Side-chain swaps in a minibinder against an Ilumatobacter helix-turn-helix protein

The target is a helix-turn-helix domain-containing protein from Ilumatobacter sp.

Target sequence: MSEQDDKMNPSGRPSACWVRIEAAAEWLGLGVRFLRRPVAEKRIPYSKVGKYLLFDLNELDDWVRSQHIDSLS

Starting binder sequence: QMSFEEAYDELIRRKGSDAAFLFIIYFLYVRRQPELNITVEQLFRVFMKYPGDPEGIAKARRELNELIERARQ

Backbone model:
Amino acid sequence: MSEQDDKMNPSGRPSACWVRIEAAAEWLGLGVRFLRRPVAEKRIPYSKVGKYLLFDLNELDDWVRSQHIDSLS
Amino acid sequence: QMSFEEAYDELIRRKGSDAAFLFIIYFLYVRRQPELNITVEQLFRVFMKYPGDPEGIAKARRELNELIERARQ
Repeated sequence: MSEQDDKMNPSGRPSACWVRIEAAAEWLGLGVRFLRRPVAEKRIPYSKVGKYLLFDLNELDDWVRSQHIDSLS
Repeated sequence: QMSFEEAYDELIRRKGSDAAFLFIIYFLYVRRQPELNITVEQLFRVFMKYPGDPEGIAKARRELNELIERARQ
């Protein structure tokens, strides 16, 4: 069941990059403990596969950059 | 000089998880834009001025956005 549901972005954005919480925290430059509460409170986008939480780094980047700093003007 | 970890732990304790989460969002935002020269302590001080209830968090968000806008000019 090869589902090609990844966003293919010919404008140069790489396809989805799924990582576990340790790599997501390292990519964000945070200690893992600072992601655990927001994840538990469902404040950060993730997917759950069995007992593992997976993060799409492109989605995290978009979420950090634009979606959570309300109206700057 | 205040570290991110110290600020987060104090905000979680004094203002609650909503304020502490918003602090993470602003920390990540300003760190990705080092030209703004906004420090952890500057962010922390804004959160400490207001209570951790929804109205106080809204005031903190507005003041943080103003801080960022001034830094861009």

All structures and binding effects here are predicted, not measured, and may be mistaken.

1. Q: In the starting binder, our baseline, helix 2's Arg31 hydrogen-bonds to the backbone of target Leu28 and Gly29, while Leu22 has no steady contact. Quick check on Leu22→His with Arg31→His: gain, loss, or wash?

A: A predicted wash, so the baseline stays. His31 only grazes those residues, but binder Arg32 now rests against target Trp27, which may offset the lost bonds.

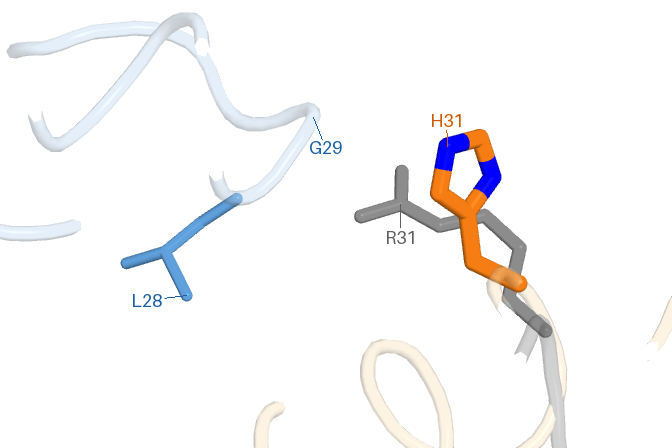
Arg31→His beside target Leu28 and Gly29, with the old side chain gray, the new one orange and target residues blue. Only one of the repeated predictions is pictured each time, with dashes for its possible hydrogen bonds; a bond that most other predictions lack is treated as absent in the text.

2. Q: Binder Tyr8 in helix 1 lies against target Phe34, and Arg61 in helix 4 brushes target Asp70. Were the binder to carry Tyr8→Leu and Arg61→Pro, how would it fare?

A: Likely far worse than the baseline, with no reliable bound structure. Losing an aromatic contact or disrupting a helix with proline could each be responsible.

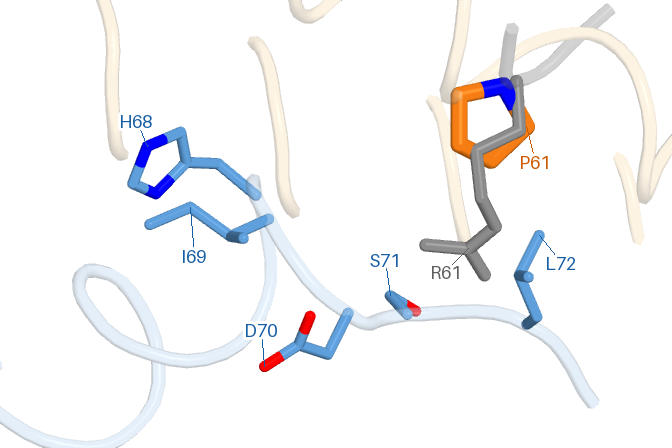
Arg61→Pro with target residues His68 through Leu72.

3. Q: Binder Tyr8 meets target Phe34, and the binder's Leu28 in helix 2 meets target Leu28 and Leu30. Does the variant with Tyr8→Phe and Leu28→Val hold on more tightly?

A: Seemingly not; its predicted grip loosens greatly, and its placement is uncertain. Phenylalanine lacks the hydroxyl and valine has less reach, but their effects cannot be separated.

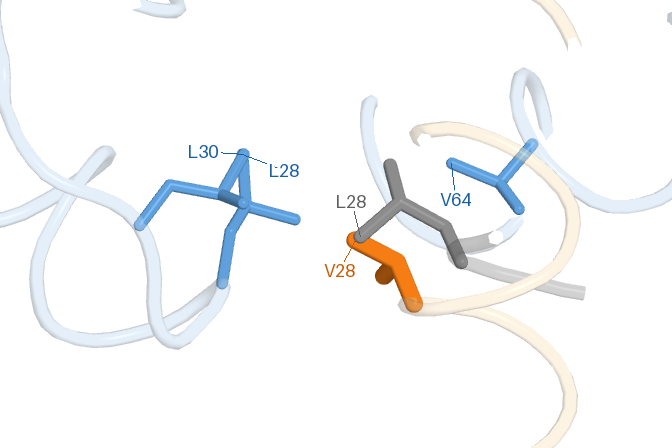
Binder Leu28→Val with target Leu28, Leu30 and Val64.

4. Q: Binder Arg31 bonds to the target backbone at Leu28 and Gly29, and Asn65 in helix 4 touches target Leu72. If we introduce Arg31→Phe and Asn65→Thr, should we expect improvement?

A: No, expect a decline. No dependable complex emerges to explain it. Phenylalanine cannot replace arginine's hydrogen bonds, though variant 1 loses them without evident cost.

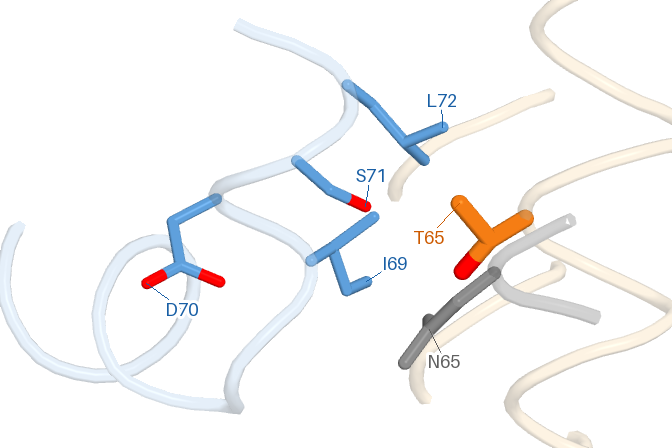
Asn65→Thr with target Ile69, Asp70, Ser71 and Leu72.

5. Q: Binder Leu28 sits against target Leu28 and Leu30. Would Leu28→Ile likely compromise the hold?

A: Unlikely; the hold is predicted to tighten, and this becomes the baseline. Ile28 contacts target Leu28 and Val64, and binder Arg32 no longer sits near the like-charged target Arg65. Isoleucine keeps leucine's bulk but branches closer to the backbone, which may fit this hydrophobic patch better.

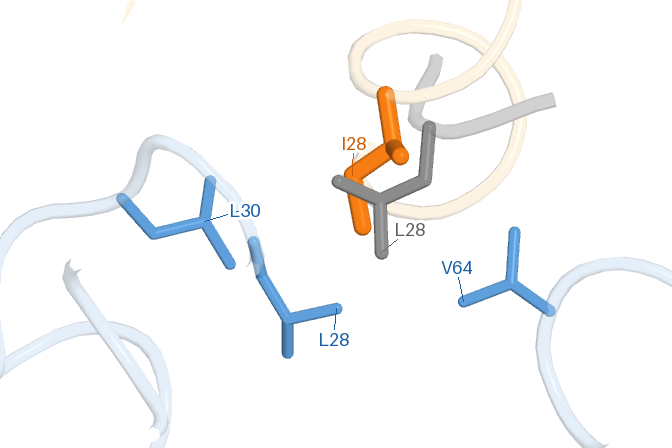
Binder Leu28→Ile with target Leu28, Leu30 and Val64.

6. Q: Binder Asn65 now lies along target Ile69, Asp70 and Ser71, bonding to Asp70's backbone. Binder Gln42 in helix 3 has no lasting contact. Quick check on Gln42→Asp with Asn65→Gln: gain, loss, or wash?

A: A predicted gain, and both swaps carry forward. Asp42 stays off the interface, while Gln65 hydrogen-bonds to the backbone of target His68, perhaps helped by its extra length.

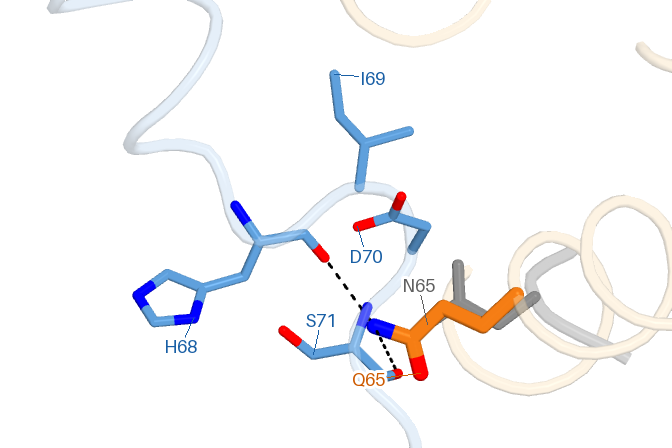
Asn65→Gln with target His68, Ile69, Asp70 and Ser71.

7. Q: In helix 1, Phe4 covers target Leu30 and Phe34, and Tyr8 also meets Phe34. Were the binder to carry Phe4→Ile and Tyr8→Thr, how would it fare?

A: Likely far worse than the baseline; the binder cannot be placed with confidence. Two smaller, beta-branched side chains probably cover less of this nonpolar surface than the rings do.

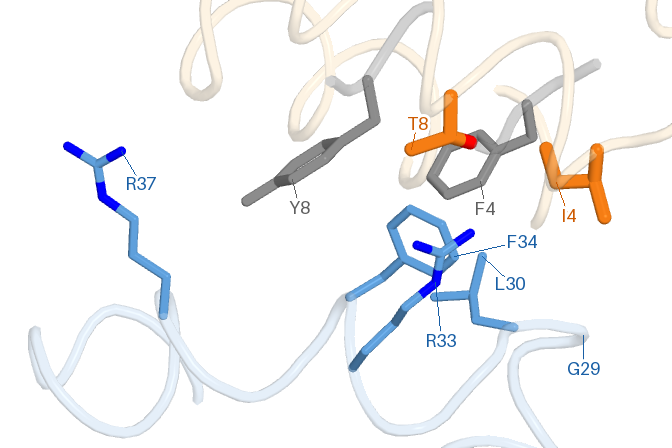
Phe4→Ile and Tyr8→Thr with target Leu30, Arg33, Phe34 and Arg37.

8. Q: Binder Gln65 bonds to the backbone of target His68. Does the Gln65→Asn variant hold on more tightly?

A: Seemingly not; its modelled grip loosens. Asn65 only skims His68, and binder Ile28 loses a contact that the current baseline makes with target Leu30. With Asp42 still present, this suggests that glutamine drives the gain in variant 6.

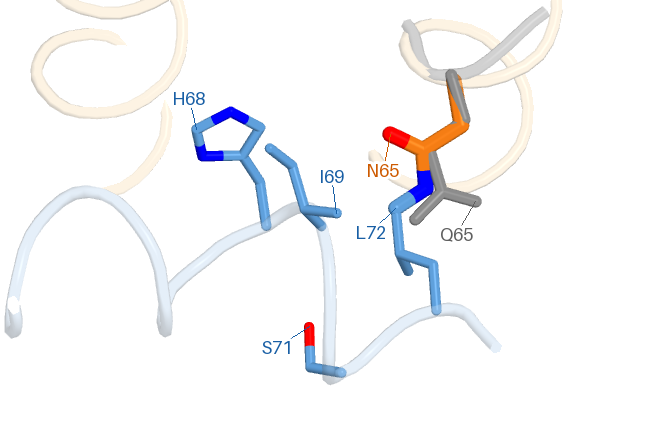
Gln65→Asn with target His68, Ile69, Ser71 and Leu72.

9. Q: Binder Tyr8 meets target Phe34, while helix 2's Tyr29 touches target Ile69 and hydrogen-bonds to Asp70. If we introduce Tyr8→Asp and Tyr29→Ile, should we expect improvement?

A: No, expect a steep decline, with no trustworthy bound arrangement. A charge beside Phe34's ring is a plausible cause, although either swap could contribute.

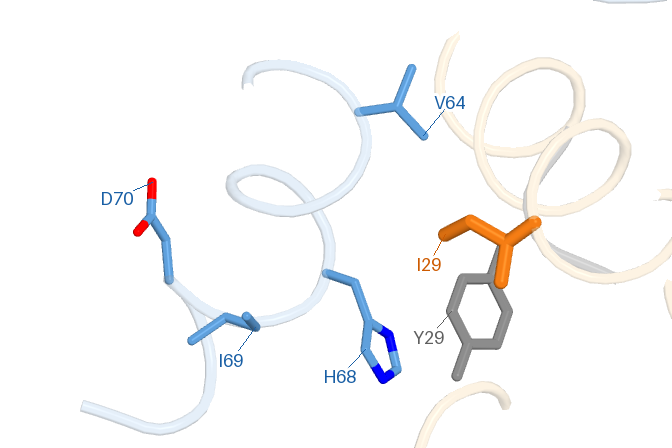
Tyr29→Ile with target Val64, His68, Ile69 and Asp70.

10. Q: In the binder's helix 2, Ser17 hydrogen-bonds to target Arg43, and Ile24 just reaches target Leu30, Phe34 and Pro38. Would Ser17→Trp with Ile24→Phe likely compromise the hold?

A: Yes, severely, according to the prediction. The binding geometry is unresolved, but the larger rings may crowd the interface.

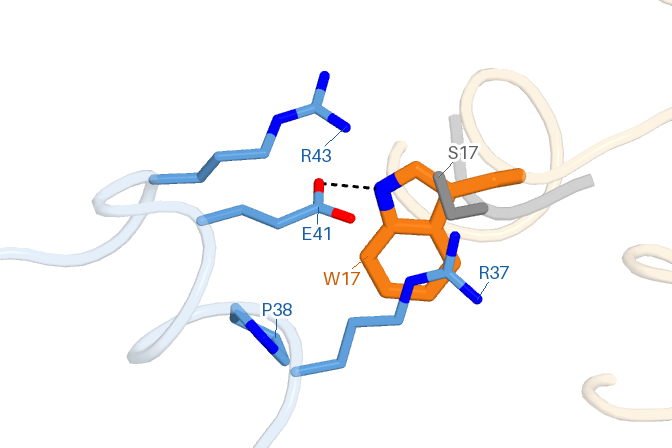
Ser17→Trp with target Arg37, Pro38, Glu41 and Arg43.

11. Q: Binder Ile12 in helix 1 leans on target Arg37, Ile24 grazes target Leu30, Phe34 and Pro38, and Gln65 bonds to target His68's backbone. Quick check on Ile12→Met, Ile24→Met and Gln65→Asn: gain, loss, or wash?

A: A predicted gain, and all three enter the baseline. Met12 keeps the Arg37 contact, Met24 settles against Leu30 and Phe34, and Asn65 bonds to target Ser71 and His68's backbone. Binder Glu5 gains a salt bridge to target Arg33, while Ser17 loses its bond to target Arg43. Flexible Met24 may fill space that isoleucine leaves open, though no swap is isolated. Given variant 8, asparagine's value seems to depend on its surroundings.

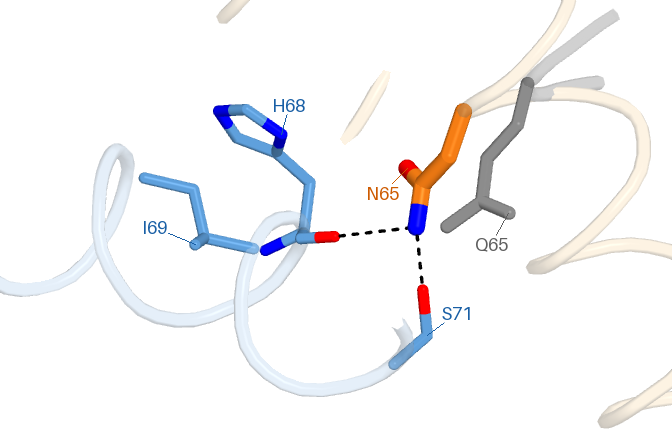
Gln65→Asn with target His68, Ile69 and Ser71.

12. Q: Binder Arg31 and Arg61 hydrogen-bond to the target backbone at Gly29 and Gln67, respectively. Were the binder to carry Arg31→Ile and Arg61→Tyr, how would it fare?

A: Likely far worse than the baseline. Ile31 still touches Gly29, Tyr61 hardly reaches Gln67, and both bonds disappear. Losing two polar anchors together may explain the drop.

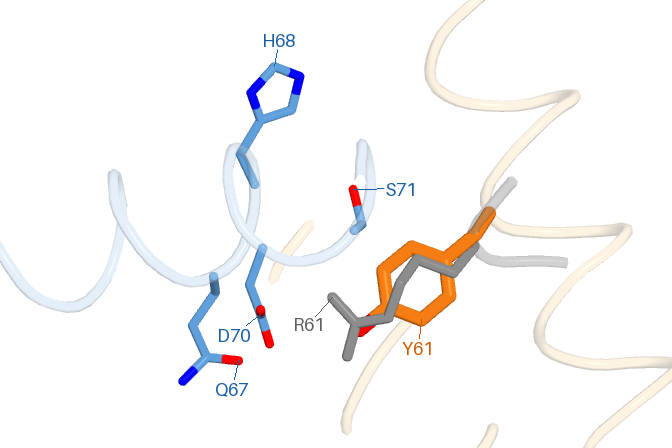
Arg61→Tyr with target Gln67, His68, Asp70 and Ser71.

13. Q: Binder Ser17 brushes target Arg37, Glu41 and Arg43. Binder Arg61 bonds to target Gln67, and Asn65 to target His68 and Ser71. Does the variant with Ser17→Asp, Arg61→Ala and Asn65→Gln hold on more tightly?

A: Seemingly not; its computed grip loosens sharply. Asp17 forms salt bridges with both target arginines but sits near negative Glu41. Ala61 loses contact, and Gln65 only skims target Ile69. Repulsion and lost hydrogen bonds may outweigh the new bridges.

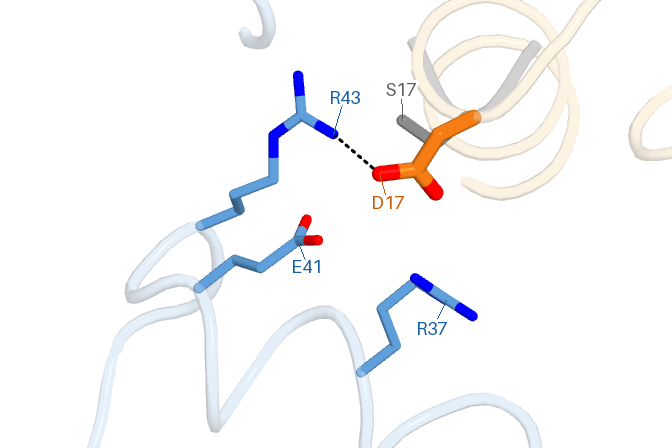
Ser17→Asp with target Arg37, Glu41 and Arg43.

14. Q: Binder Tyr8 meets target Phe34, while helix 3's Asp42 and Arg45 have no regular target partner. If we introduce Tyr8→Asp, Asp42→Gln and Arg45→Glu, should we expect improvement?

A: No, expect a large decline. Asp8 touches Phe34 and pairs with target Arg37, but binder Glu5 loses its bridge to target Arg33, and Tyr26 and Tyr29 leave target His68. The new salt bridge probably cannot replace the ring, though the helix 3 swaps could matter indirectly.

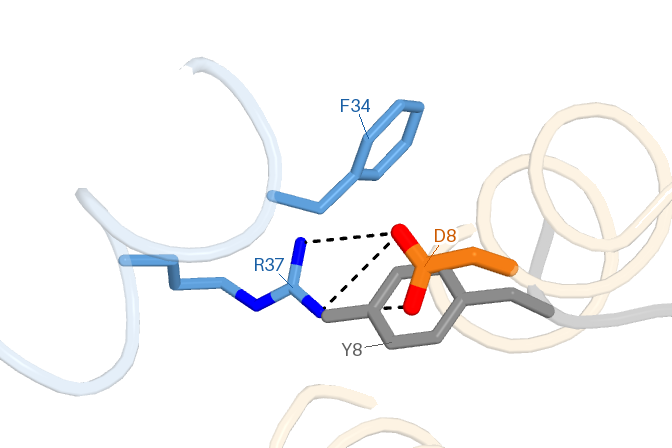
Tyr8→Asp with target Phe34 and Arg37.

15. Q: Helix 1's Glu5 touches target Phe34 and pairs with Arg33. Helix 2's Arg32 bonds to target Trp27's backbone and pairs with target Asp61. Would Glu5→Ile with Arg32→Trp likely compromise the hold?

A: Yes, a weaker hold is predicted. Ile5 keeps only Phe34, while Trp32 spreads over target Trp27, Leu28, Asp61, Val64 and Arg65. Broader packing apparently fails to repay the lost salt bridges and hydrogen bond.

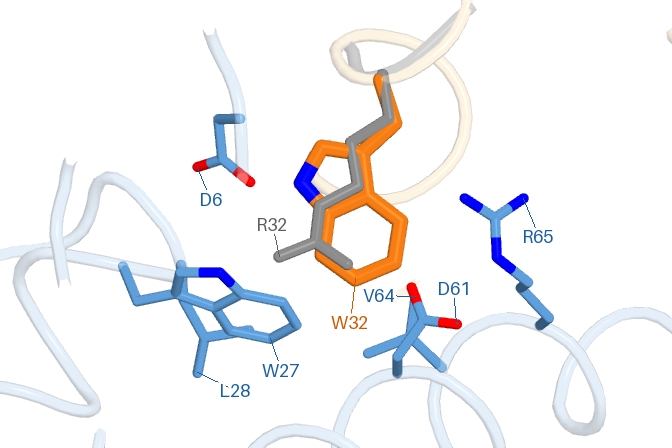
Arg32→Trp with target Trp27, Leu28, Asp61, Val64 and Arg65.

16. Q: In helix 2, Phe21 rests on target Pro38, Arg43 and Trp63, and Tyr29 on target Val64 and His68. Quick check on Phe21→Leu with Tyr29→Ile: gain, loss, or wash?

A: A predicted gain, and both swaps join the baseline. Each keeps its partners, and binder Glu5's bridge to target Arg33 disappears, so the contacts do not explain the result. Smaller aliphatic side chains may simply fit more comfortably.

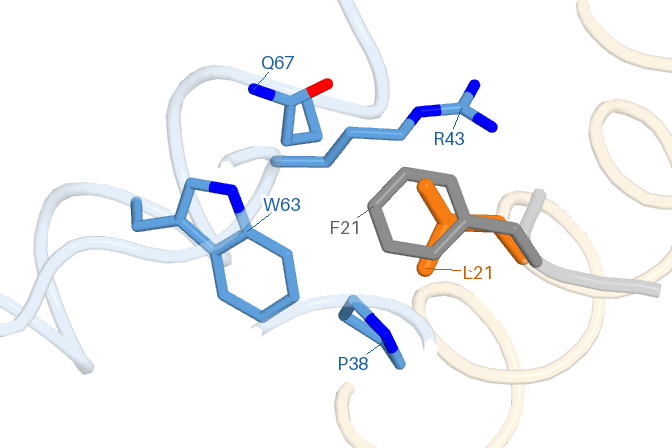
Phe21→Leu with target Pro38, Arg43, Trp63 and Gln67.

17. Q: Binder Glu5 touches target Phe34, Leu21 meets target Pro38, Arg43 and Trp63, and Arg32 bonds to target Trp27 and Asp61. Were the binder to carry Glu5→Trp, Leu21→Asp and Arg32→Lys, how would it fare?

A: Likely far worse than the baseline, with no convincing complex. Burying aspartate against Pro38 and Trp63 is probably costly, though tryptophan's bulk or lysine's more limited hydrogen bonding could contribute.

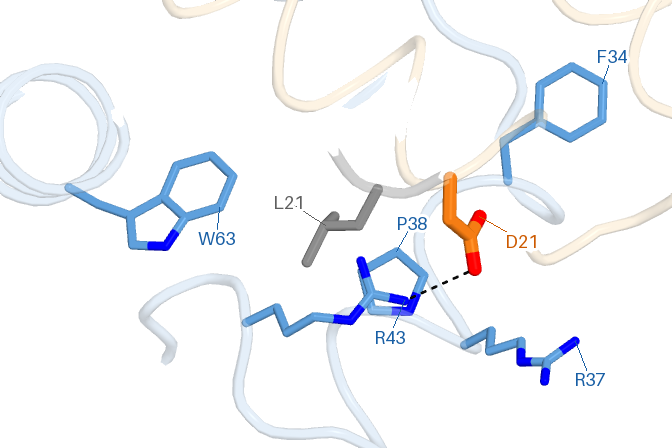
Leu21→Asp with target Phe34, Arg37, Pro38, Arg43 and Trp63.

The best design overall is variant 16, which has a confidently modelled interface and is predicted to bind far better than the start. It carries Ile12→Met, Phe21→Leu, Ile24→Met, Leu28→Ile, Tyr29→Ile and Gln42→Asp.

Final binder sequence: QMSFEEAYDELMRRKGSDAALLFMIYFIIVRRQPELNITVEDLFRVFMKYPGDPEGIAKARRELNELIERARQ

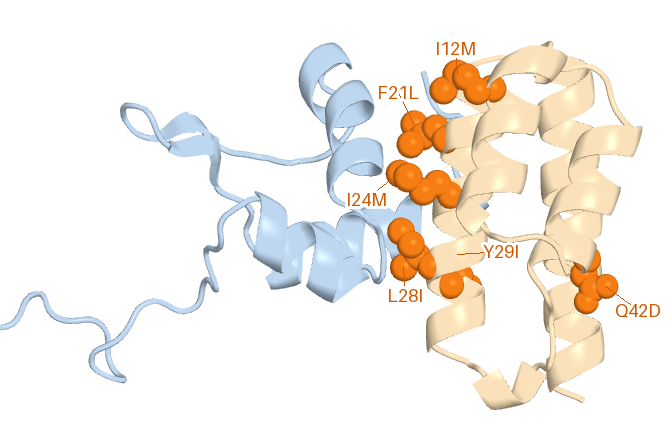
The final complex, with the target pale blue, the binder pale orange and side chains that differ from the start as orange spheres.

For this target, the predictions favor a hydrophobic center ringed by polar contacts. On helix 1, aromatic Phe4 and Tyr8 cover target Phe34, and Met12 lies against target Arg37. On helix 2, medium-sized nonpolar side chains do well: Leu21 at target Pro38 and Trp63, Met24 at target Leu30 and Phe34, and Ile25, Ile28 and Ile29 around target Val64. Of these, only Ile28 is supported by a swap made alone. Binder Tyr26 and Phe27 extend the packing to target His68 and Leu30, respectively.

At the rim, the favored design pairs acidic Asp9 and Asp18 with target Arg33 and Arg43, and basic Arg32 with target Asp61. Binder Arg61 hydrogen-bonds to the target backbone at His68 and Asp70, while the better amide at binder position 65 depends on context.

The predictions argue against replacing Tyr8, Arg32 or Arg61, putting a charge at position 21, or placing large rings at 17 and 24, although each warning rests on combined swaps. They also discourage giving up established interactions just to add a salt bridge or a wider patch of contact.